# Computed CDR mutations in a nanobody against an ABM domain-containing protein

The target was the ABM domain-containing protein from Saccharibacter, with the sequence: MTEAAGVTAIVTFPESRHDEGLSLFQRHLPMLRAYDGCRRFVVSHDIRARGVFTIHEEWVSEAHLDVHLKDKAITAIFAEIDALGGQITNIFTKEVHAS

The starting nanobody had the sequence: QVQLQESGGGLVQAGGSLRLSCAASGRYFWIYLMGWFRKAPGKEREFVAAINLIRNSTYYADSVKGRFAFSRDNAKNTVYLQMNSLKPEDTAVYYCVASWQMTRGFREEGIYDYWGQGTQVTVSS

Modelled complex:
Amino acid sequence: MTEAAGVTAIVTFPESRHDEGLSLFQRHLPMLRAYDGCRRFVVSHDIRARGVFTIHEEWVSEAHLDVHLKDKAITAIFAEIDALGGQITNIFTKEVHAS
Amino acid sequence: QVQLQESGGGLVQAGGSLRLSCAASGRYFWIYLMGWFRKAPGKEREFVAAINLIRNSTYYADSVKGRFAFSRDNAKNTVYLQMNSLKPEDTAVYYCVASWQMTRGFREEGIYDYWGQGTQVTVSS
């Protein structure tokens, strides 16, 4: 069995920066999804709160996720988020399966 | 899991200096904030300093501004706290802390996912 790894994140921008945050994710999604070992990378926005986004990621292994997170291109994206006043809460997950 | 190892504590005379080190290791080394908290006898645990590892921005408690300096070694997974002009009231156990969260709430204990075991700093008068 693979050691699949998940990430659930909430990214919160000031309400006035919603469109800039949306554009940021739209520009980077193709590259984010192209990382080796990325099985799923979905960004959604909260329909009731402007500036609030969720990210759901799934990776083949913890090792693949580790390589991804340490890449300078990812650090640069985090810096863009910070420049827009964004904050990120991360949860690292394992999928719960039915019995 | 991330492991934090502090070093550099000890006994020093008032007015002296110490340099604390914190080495981060482990399989999930995804850290956006590192910092230091301290706990003195009879006092609540308090924020000392933090560094935003994305921008290399540093932040300090008012009680240590101008005396303590936070730095990092780009070639190592290690951060340092240079403590100068030490006072008896700086006596405490110092804890290295780290967070996976990218947040402006760096003064709050609750955002730090990892805590070191602590290193004792004692400043004699």

All effects on binding described here, like the structures themselves, were computed by a structure prediction model; none was measured in a laboratory.

## Arg55→Lys / Met102→Ile / Arg104→Tyr

Judged against the parent sequence, here the starting nanobody, Arg55→Lys/Met102→Ile/Arg104→Tyr was predicted to confer much weaker binding, and it was set aside. In the parent, Arg55 in CDR2 and Arg104 in CDR3 both formed salt bridges with the target's Asp82. Met102, also in CDR3, packed against Ile81, Asp82 and Ile88 and paired backbone to backbone with Ile88. No reliable pose was obtained for the candidate, so the fate of these contacts is unknown. Lysine keeps the positive charge at 55, but tyrosine gives it up at 104, which may have been part of the cost.

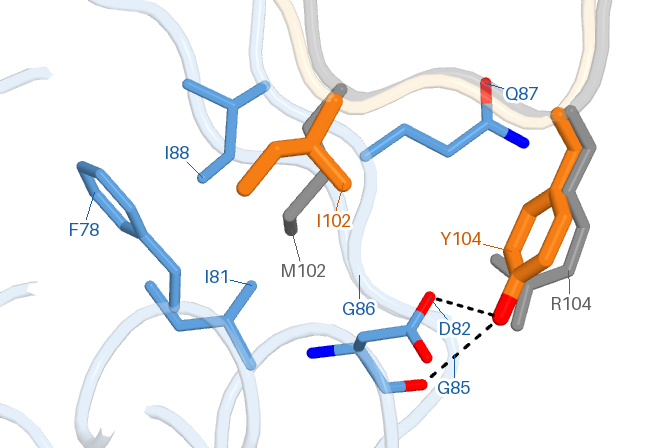
Close-up of Met102→Ile and Arg104→Tyr, with the old side chains in gray, the new ones in orange and target residues including Ile81, Asp82, Gln87 and Ile88 in blue. Only one of the repeated predictions is pictured each time, with dashes for its possible hydrogen bonds; the description keeps to bonds found in a majority of the models.

## Arg55→Gly / Met102→Leu / Thr103→Tyr

The Arg55→Gly/Met102→Leu/Thr103→Tyr variant was predicted to bind the target far worse, and the parent sequence stayed in place. Glycine has no side chain with which to replace the salt bridge from Arg55 to the target's Asp82, a likely loss. Leucine at 102 remains hydrophobic, whereas tyrosine at 103 is much larger than the CDR3 threonine that had hydrogen-bonded to the target's Gln87. The model did not place this candidate with confidence, and the three effects cannot be separated.

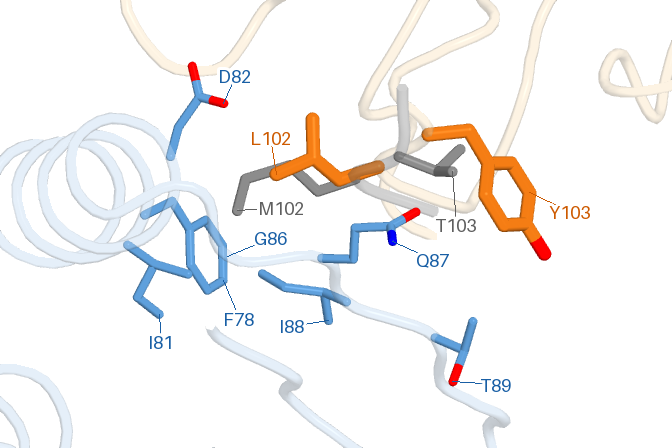
Close-up of Met102→Leu and Thr103→Tyr, with target residues including Ile81, Asp82, Gln87, Ile88 and Thr89.

## Gln101→Phe

With Gln101→Phe alone on the binder, predicted affinity fell far below that of the parent sequence, which was retained. Gln101 sits in CDR3, where it packed against the target's Thr89 and used its side chain to hydrogen-bond to the backbone of Asn90. Phenylalanine is bulkier and cannot make a side-chain hydrogen bond of that kind, which probably explains the drop. The binding pose of the mutant was itself uncertain, but the effect belongs to this one position.

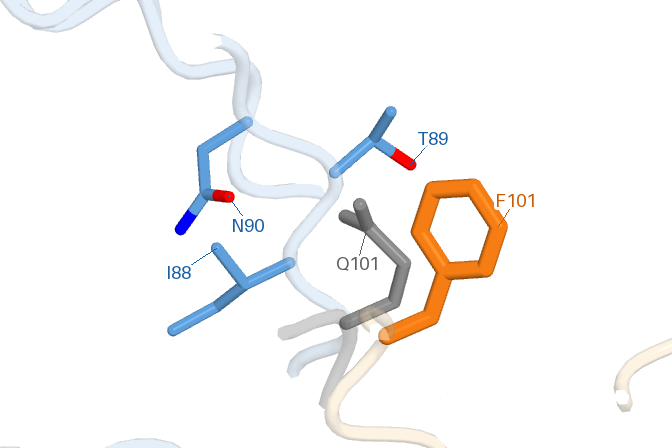
Close-up of Gln101→Phe, with the target's Ile88, Thr89 and Asn90.

## Tyr32→Phe / Gln101→Leu

Benchmarked against the parent sequence, the Tyr32→Phe/Gln101→Leu variant ranked lower for predicted binding and was not carried forward. Tyr32, in CDR1, had packed against the target's Phe78, and phenylalanine preserves the aromatic ring while removing the hydroxyl. Leucine at 101, by contrast, cannot replace the glutamine side chain's hydrogen bond to the Asn90 backbone. That polar loss is the likelier cause, although the pair was tested together and gave no dependable pose.

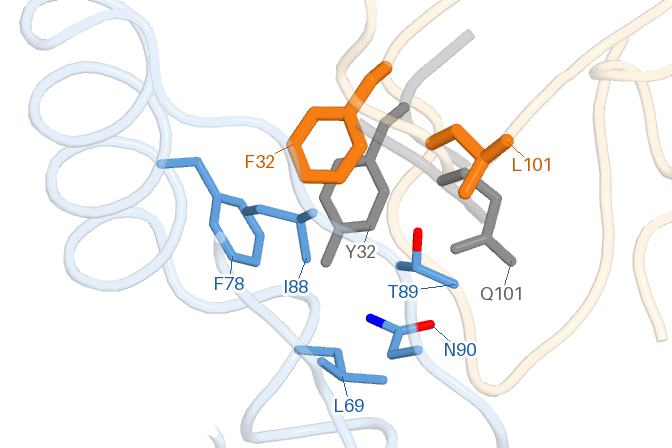
Close-up of Tyr32→Phe and Gln101→Leu, with target residues including Phe78, Thr89 and Asn90.

## Tyr28→Thr

Judged against the parent sequence, Tyr28→Thr was predicted to confer essentially no change in binding, and the parent was kept. Tyr28 lies in CDR1 and had packed against the target's Glu62. Threonine made no lasting contact with the target, but the neighboring binder residue Arg27 gained a salt bridge with the target's Asp66. This new charge pairing may have offset the lost packing.

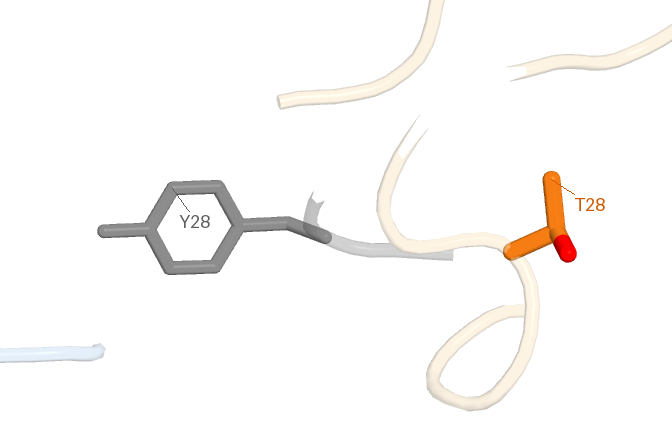
Close-up of Tyr28→Thr, with the old binder laid onto the new pose and no target residue close enough to be drawn.

## Arg27→Lys / Gln101→Leu / Arg104→His

The Arg27→Lys/Gln101→Leu/Arg104→His variant was predicted to bind the target worse, so the parent sequence remained. Lysine conserves the positive charge that Arg27, in CDR1, had directed at the target's Glu62. The CDR3 changes were less conservative: leucine cannot replace the side-chain hydrogen bond of Gln101, and histidine is shorter than arginine and usually uncharged near neutral pH. Either could have weakened the interface, but the candidate's pose was too uncertain to show which did.

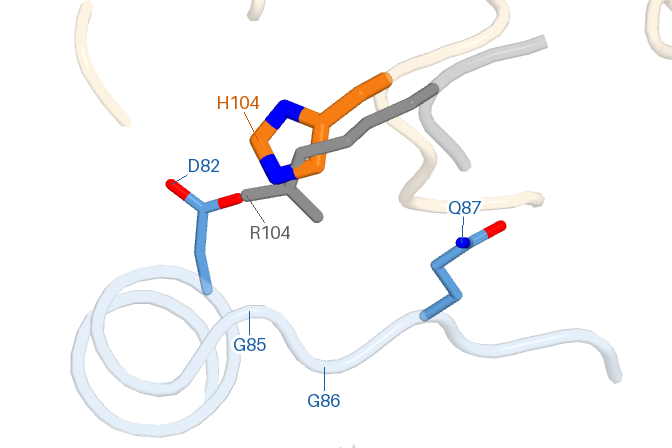
Close-up of Arg104→His, with the target's Asp82, Gly85, Gly86 and Gln87.

## Ile54→Asn / Arg55→Lys / Met102→Ala

With Ile54→Asn/Arg55→Lys/Met102→Ala on the binder, predicted affinity dropped far below that of the parent sequence, which was kept. Ile54, in CDR2, had packed against the target's Ala79, and Met102 had covered Ile81, Asp82 and Ile88. Asparagine is polar and alanine small, so the candidate probably lost hydrophobic contact at both positions. Lysine at 55 kept its charge. Without a trustworthy pose, the shares of the three mutations remain unresolved.

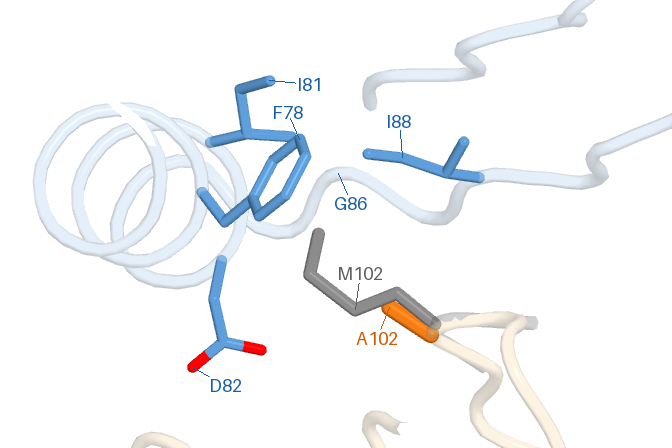
Close-up of Met102→Ala, with the variant laid onto the earlier design's pose and target residues including Phe78, Ile81, Asp82 and Ile88.

## Tyr32→Phe / Arg55→Trp / Arg104→Gln

Benchmarked against the parent sequence, the Tyr32→Phe/Arg55→Trp/Arg104→Gln variant ranked much lower for predicted binding and was dropped. Arg55 and Arg104 were the two binder residues that formed salt bridges with the target's Asp82, and neither tryptophan nor glutamine carries a charge. Removing both partners of an acidic residue is a reasonable explanation for the fall. The change at 32 kept an aromatic ring for Phe78. No firm pose was available to test this reading.

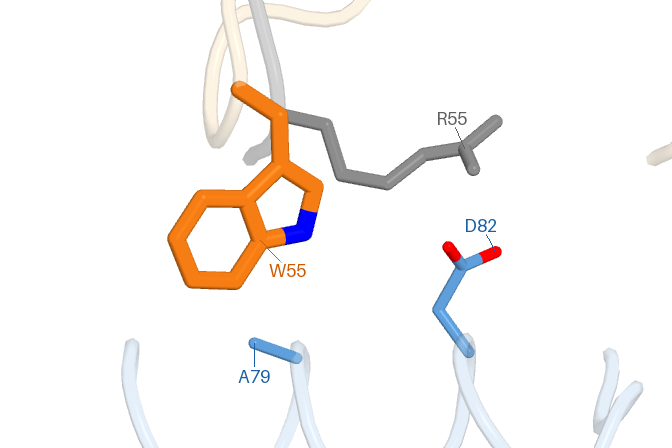
Close-up of Arg55→Trp, with the variant laid onto the earlier design's pose and the target's Ala79 and Asp82 drawn.

## Phe29→Gln / Trp100→Val / Gln101→Leu

Judged against the parent sequence, Phe29→Gln/Trp100→Val/Gln101→Leu was predicted to confer far weaker binding, and the parent was unchanged. Phe29, in CDR1, had only grazed the target's Asp66 and Lys70. In CDR3, Trp100 packed against Phe92 and its backbone hydrogen-bonded to Asn90, next to the polar contacts of Gln101. Leucine's inability to hydrogen-bond through its side chain is one probable cost. The contribution of valine at 100 is open, since the model settled on no clear pose.

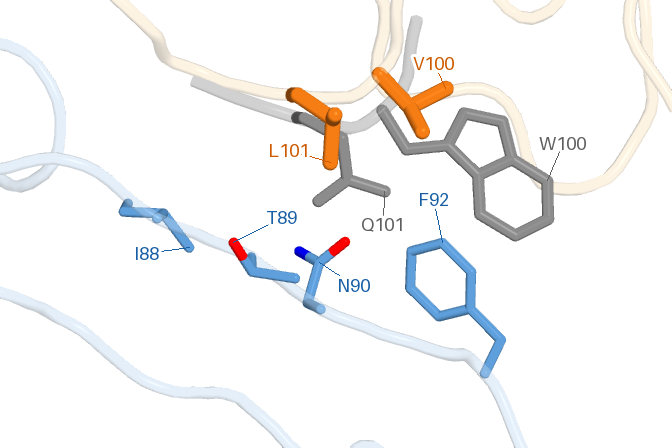
Close-up of Trp100→Val and Gln101→Leu, with the target's Ile88, Thr89, Asn90 and Phe92.

## Ser57→Thr / Trp100→Ile

The Ser57→Thr/Trp100→Ile variant was predicted to bind the target better, and it became the new parent sequence. Position 57, in CDR2, had no lasting contact with the target before or after the mutation. At position 100, isoleucine kept the backbone hydrogen bond to Asn90 and the packing against Phe92, and it added packing against Asn90. A compact hydrophobic side chain may suit this spot better than the large tryptophan, though the two mutations were not tested apart.

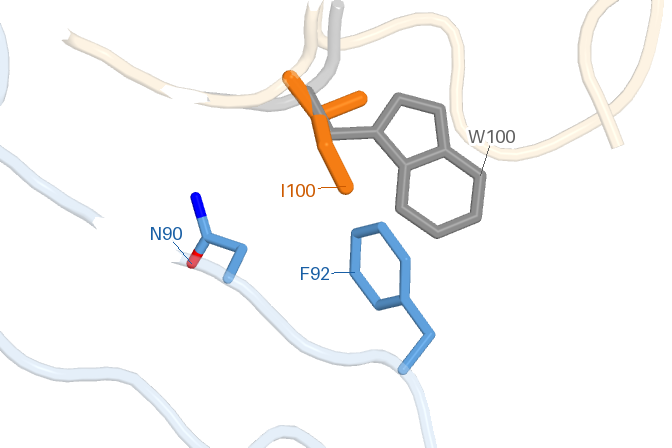
Close-up of Trp100→Ile, with the target's Asn90 and Phe92.

## Asn52→Lys / Gln101→Phe / Met102→Leu

With Asn52→Lys/Gln101→Phe/Met102→Leu on the binder, predicted affinity fell far below that of the new parent sequence, which was kept. Asn52, in CDR2, had made only marginal contact with the target's Asp82. Phenylalanine at 101 again removed the side chain that hydrogen-bonded to the Asn90 backbone, and this was probably a major part of the loss. Leucine at 102 is a milder, hydrophobic replacement. The pose was unreliable, so neither lysine nor leucine can be judged separately.

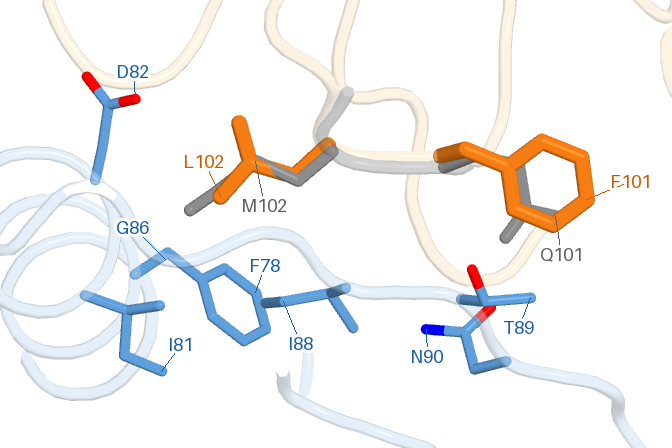
Close-up of Gln101→Phe and Met102→Leu, with target residues including Ile81, Asp82, Ile88, Thr89 and Asn90.

## Arg27→Tyr / Tyr28→Thr / Arg55→Ile

Benchmarked against the parent sequence, the Arg27→Tyr/Tyr28→Thr/Arg55→Ile variant ranked much lower for predicted binding and was not adopted. Arg27 had formed a salt bridge with the target's Glu62, and Arg55 another with Asp82. Tyrosine and isoleucine are uncharged, so both attractions were probably lost. Tyr28 had barely reached Asp66 in this parent. The combined result does not show which arginine mattered more, and the model offered no secure pose.

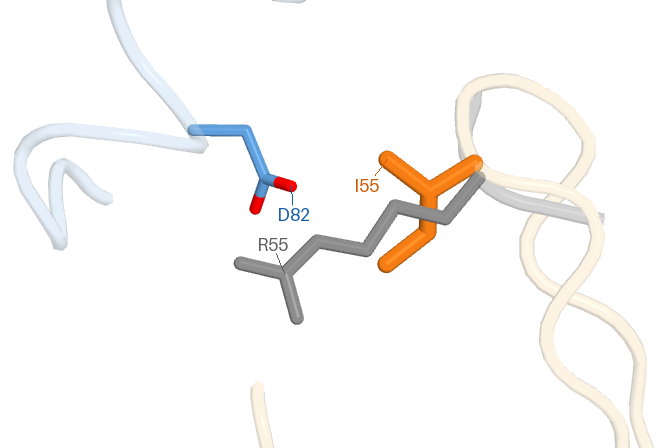
Close-up of Arg55→Ile, with the variant laid onto the earlier design's pose and the target's Asp82 drawn.

## Phe29→Tyr / Tyr32→Phe / Asn52→Lys

Judged against the parent sequence, Phe29→Tyr/Tyr32→Phe/Asn52→Lys was predicted to confer improved binding, and all three mutations were carried forward. Tyr29 packed against the target's Phe92, where phenylalanine had only brushed Lys70. Phe32 maintained the packing against Phe78, while Lys52 had no steady contact. Elsewhere, the binder's Trp30 reached Thr75 and Arg104 packed against Gln87, but Arg55 lost packing on Asp82 and Thr103 lost its hydrogen bond to Gln87. The new aromatic contact at 29 may have helped, but the gain belongs to the set.

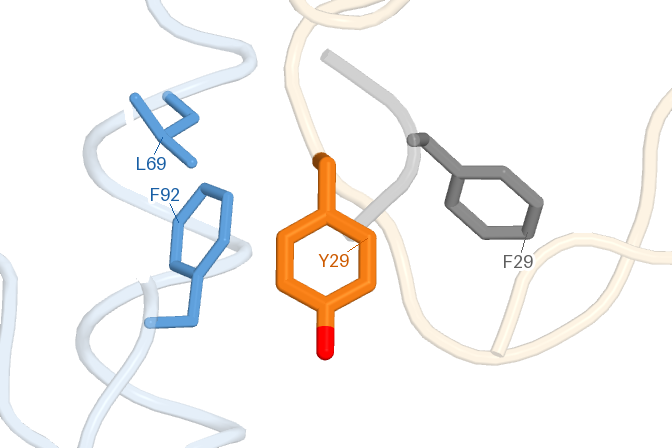
Close-up of Phe29→Tyr, with the old binder laid onto the new pose and the target's Leu69 and Phe92 drawn.

## Trp30→Leu

The Trp30→Leu variant was predicted to bind the target far better, and it replaced the parent sequence. Trp30, in CDR1, had packed against the target's Thr75 and Phe78. Leucine kept Phe78, gave up Thr75, and added Leu69, Asn90 and Phe92. Its smaller aliphatic side chain probably suits this largely hydrophobic group better than the bulky indole. In CDR3, Ile100 also packed against Asn90, and Met102 exchanged packing on Phe78 for packing on Ile81. As a single mutation, this large predicted gain can be assigned to position 30.

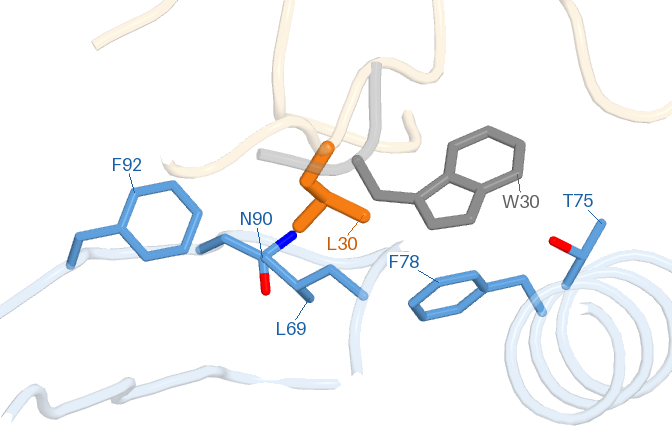
Close-up of Trp30→Leu, with the target's Leu69, Thr75, Phe78, Asn90 and Phe92.

## Phe32→Tyr / Thr103→Tyr

With Phe32→Tyr/Thr103→Tyr on the binder, predicted affinity dropped far below that of the parent sequence, which was retained. Tyr32 still packed against the target's Phe78, and Tyr103 gained packing against Thr89. However, Leu30 and Ile100 both lost their packing on Asn90, and the backbone of Tyr28 lost its hydrogen bond to Asp66. The added bulk at 103 may have disturbed these neighbors, but the pair does not isolate that effect.

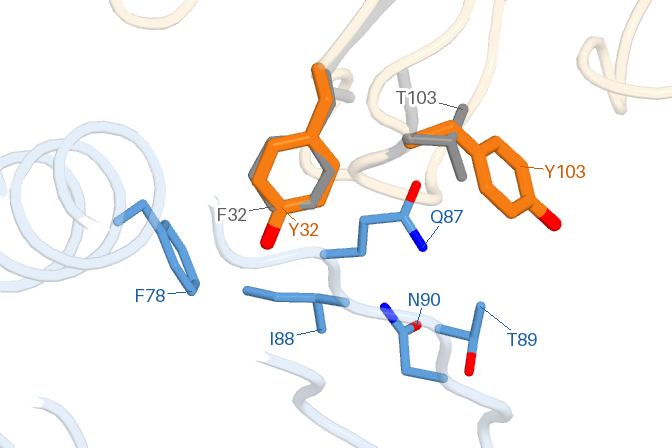
Close-up of Phe32→Tyr and Thr103→Tyr, with the target's Phe78, Gln87, Ile88, Thr89 and Asn90.

## Arg27→Leu / Tyr28→Phe / Leu30→Met

Benchmarked against the parent sequence, the Arg27→Leu/Tyr28→Phe/Leu30→Met variant ranked much lower for predicted binding, and the parent stood. Leu27 still packed against the target's Glu62 and Asp66 but could not form the salt bridges that Arg27 had made with both. Phe28 kept only the backbone hydrogen bond to Asp66, losing the hydrogen bond to Glu62 and its packing on Ala5, Glu62, Leu65 and Phe92. Met30 retained Phe78 alone. The lost charge pairing is a likely contributor among several.

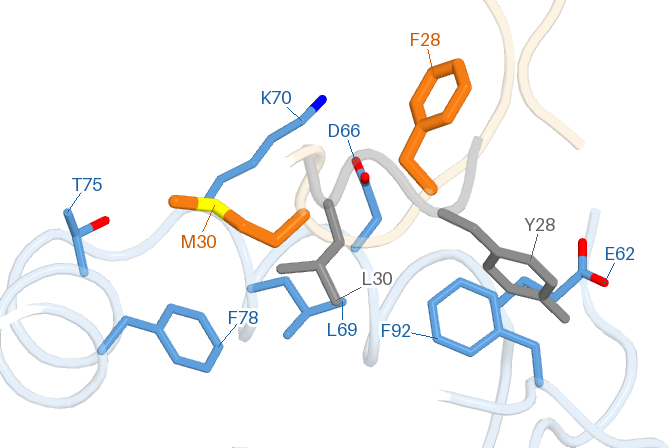
Close-up of Tyr28→Phe and Leu30→Met, with target residues including Glu62, Asp66, Leu69, Phe78 and Phe92.

## Arg104→Gln

Judged against the parent sequence, Arg104→Gln was predicted to confer much weaker binding and was rejected. In this parent, the side chain of Arg104 hydrogen-bonded to the backbone of the target's Gly85, while its own backbone hydrogen-bonded to Gln87. Gln104 preserved the backbone hydrogen bond and the packing on Gln87 but lost the link to Gly85. Glutamine is shorter and uncharged, which probably accounts for that loss. The size of the predicted drop is striking for one missing contact, and the contacts alone do not fully explain it.

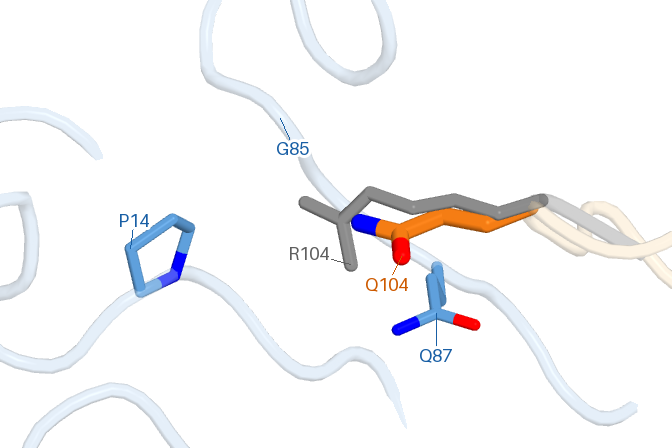
Close-up of Arg104→Gln, with the target's Pro14, Gly85 and Gln87.

## Tyr28→Thr / Ile100→Tyr / Met102→Leu

The Tyr28→Thr/Ile100→Tyr/Met102→Leu variant was predicted to bind the target far worse, and the parent sequence was kept. Thr28 had no steady contact, and Tyr100 only skimmed Asn90, losing the backbone hydrogen bond there and the packing on Phe92. Leu102 kept its backbone pairing with Ile88 but no longer packed against Ile81. Tyr29 gained contacts with Asp66 and Lys70, while Leu30 lost Leu69, Phe78 and Asn90. The larger, more polar tyrosine at 100 may have fitted poorly, though its share cannot be isolated.

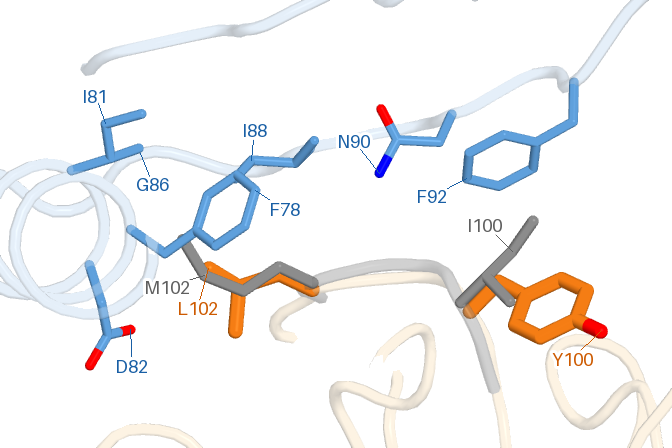
Close-up of Ile100→Tyr and Met102→Leu, with target residues including Ile81, Asp82, Ile88, Asn90 and Phe92.

## The final sequence

The best candidate overall was the one reached with Trp30→Leu, which also carried Ser57→Thr, Trp100→Ile, Phe29→Tyr, Tyr32→Phe and Asn52→Lys. It was predicted to bind far better than the starting nanobody, with a confidently modelled interface. Its sequence was: QVQLQESGGGLVQAGGSLRLSCAASGRYYLIFLMGWFRKAPGKEREFVAAIKLIRNTTYYADSVKGRFAFSRDNAKNTVYLQMNSLKPEDTAVYYCVASIQMTRGFREEGIYDYWGQGTQVTVSS

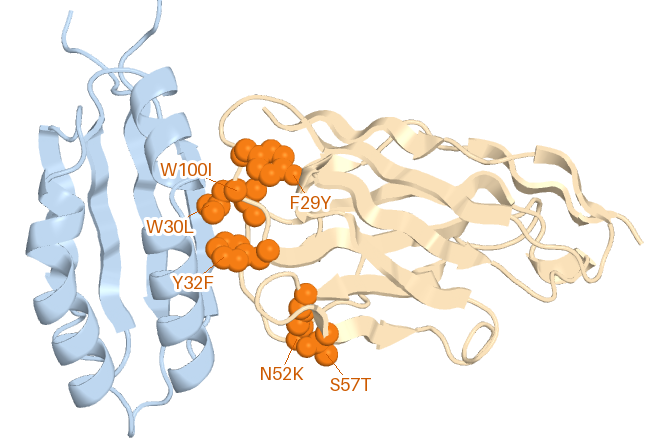
The whole final complex, with the target in pale blue, the binder in pale orange and the side chains that differ from the start shown as orange spheres.

## What this target wants from a binder

The predictions favor a hydrophobic center flanked by positive charge. Leucine at 30 has the clearest support: alone, it far outperformed tryptophan, meeting the target's Leu69, Phe78 and Phe92. Isoleucine at 100 is favored beside Asn90 and Phe92, though it arrived with Ser57→Thr. An aromatic residue at 32 suits Phe78, but the choice between tyrosine and phenylalanine is unsettled.

Glutamine at 101 should be kept for its side-chain hydrogen bond to the Asn90 backbone. Phenylalanine alone was strongly disfavored there, and every set containing leucine also ranked lower. Arginine at 104 is similarly favored, since glutamine alone was costly in the improved background. Arginines at 27 and 55 suit the acidic Glu62, Asp66 and Asp82, but their replacements were tested only in groups.

Methionine at 102 and isoleucine at 54 supply hydrophobic packing, and threonine at 103 avoids the bulk of tyrosine; these preferences also rest on combined mutations. Tyr28 was dispensable in the starting design, yet it made many more contacts in the final one, where its replacement was never tested alone. The main things to avoid are the loss of polar side chains at 101 and 104, and, more tentatively, the loss of positive charge at 27 and 55 or added bulk at 100 and 103.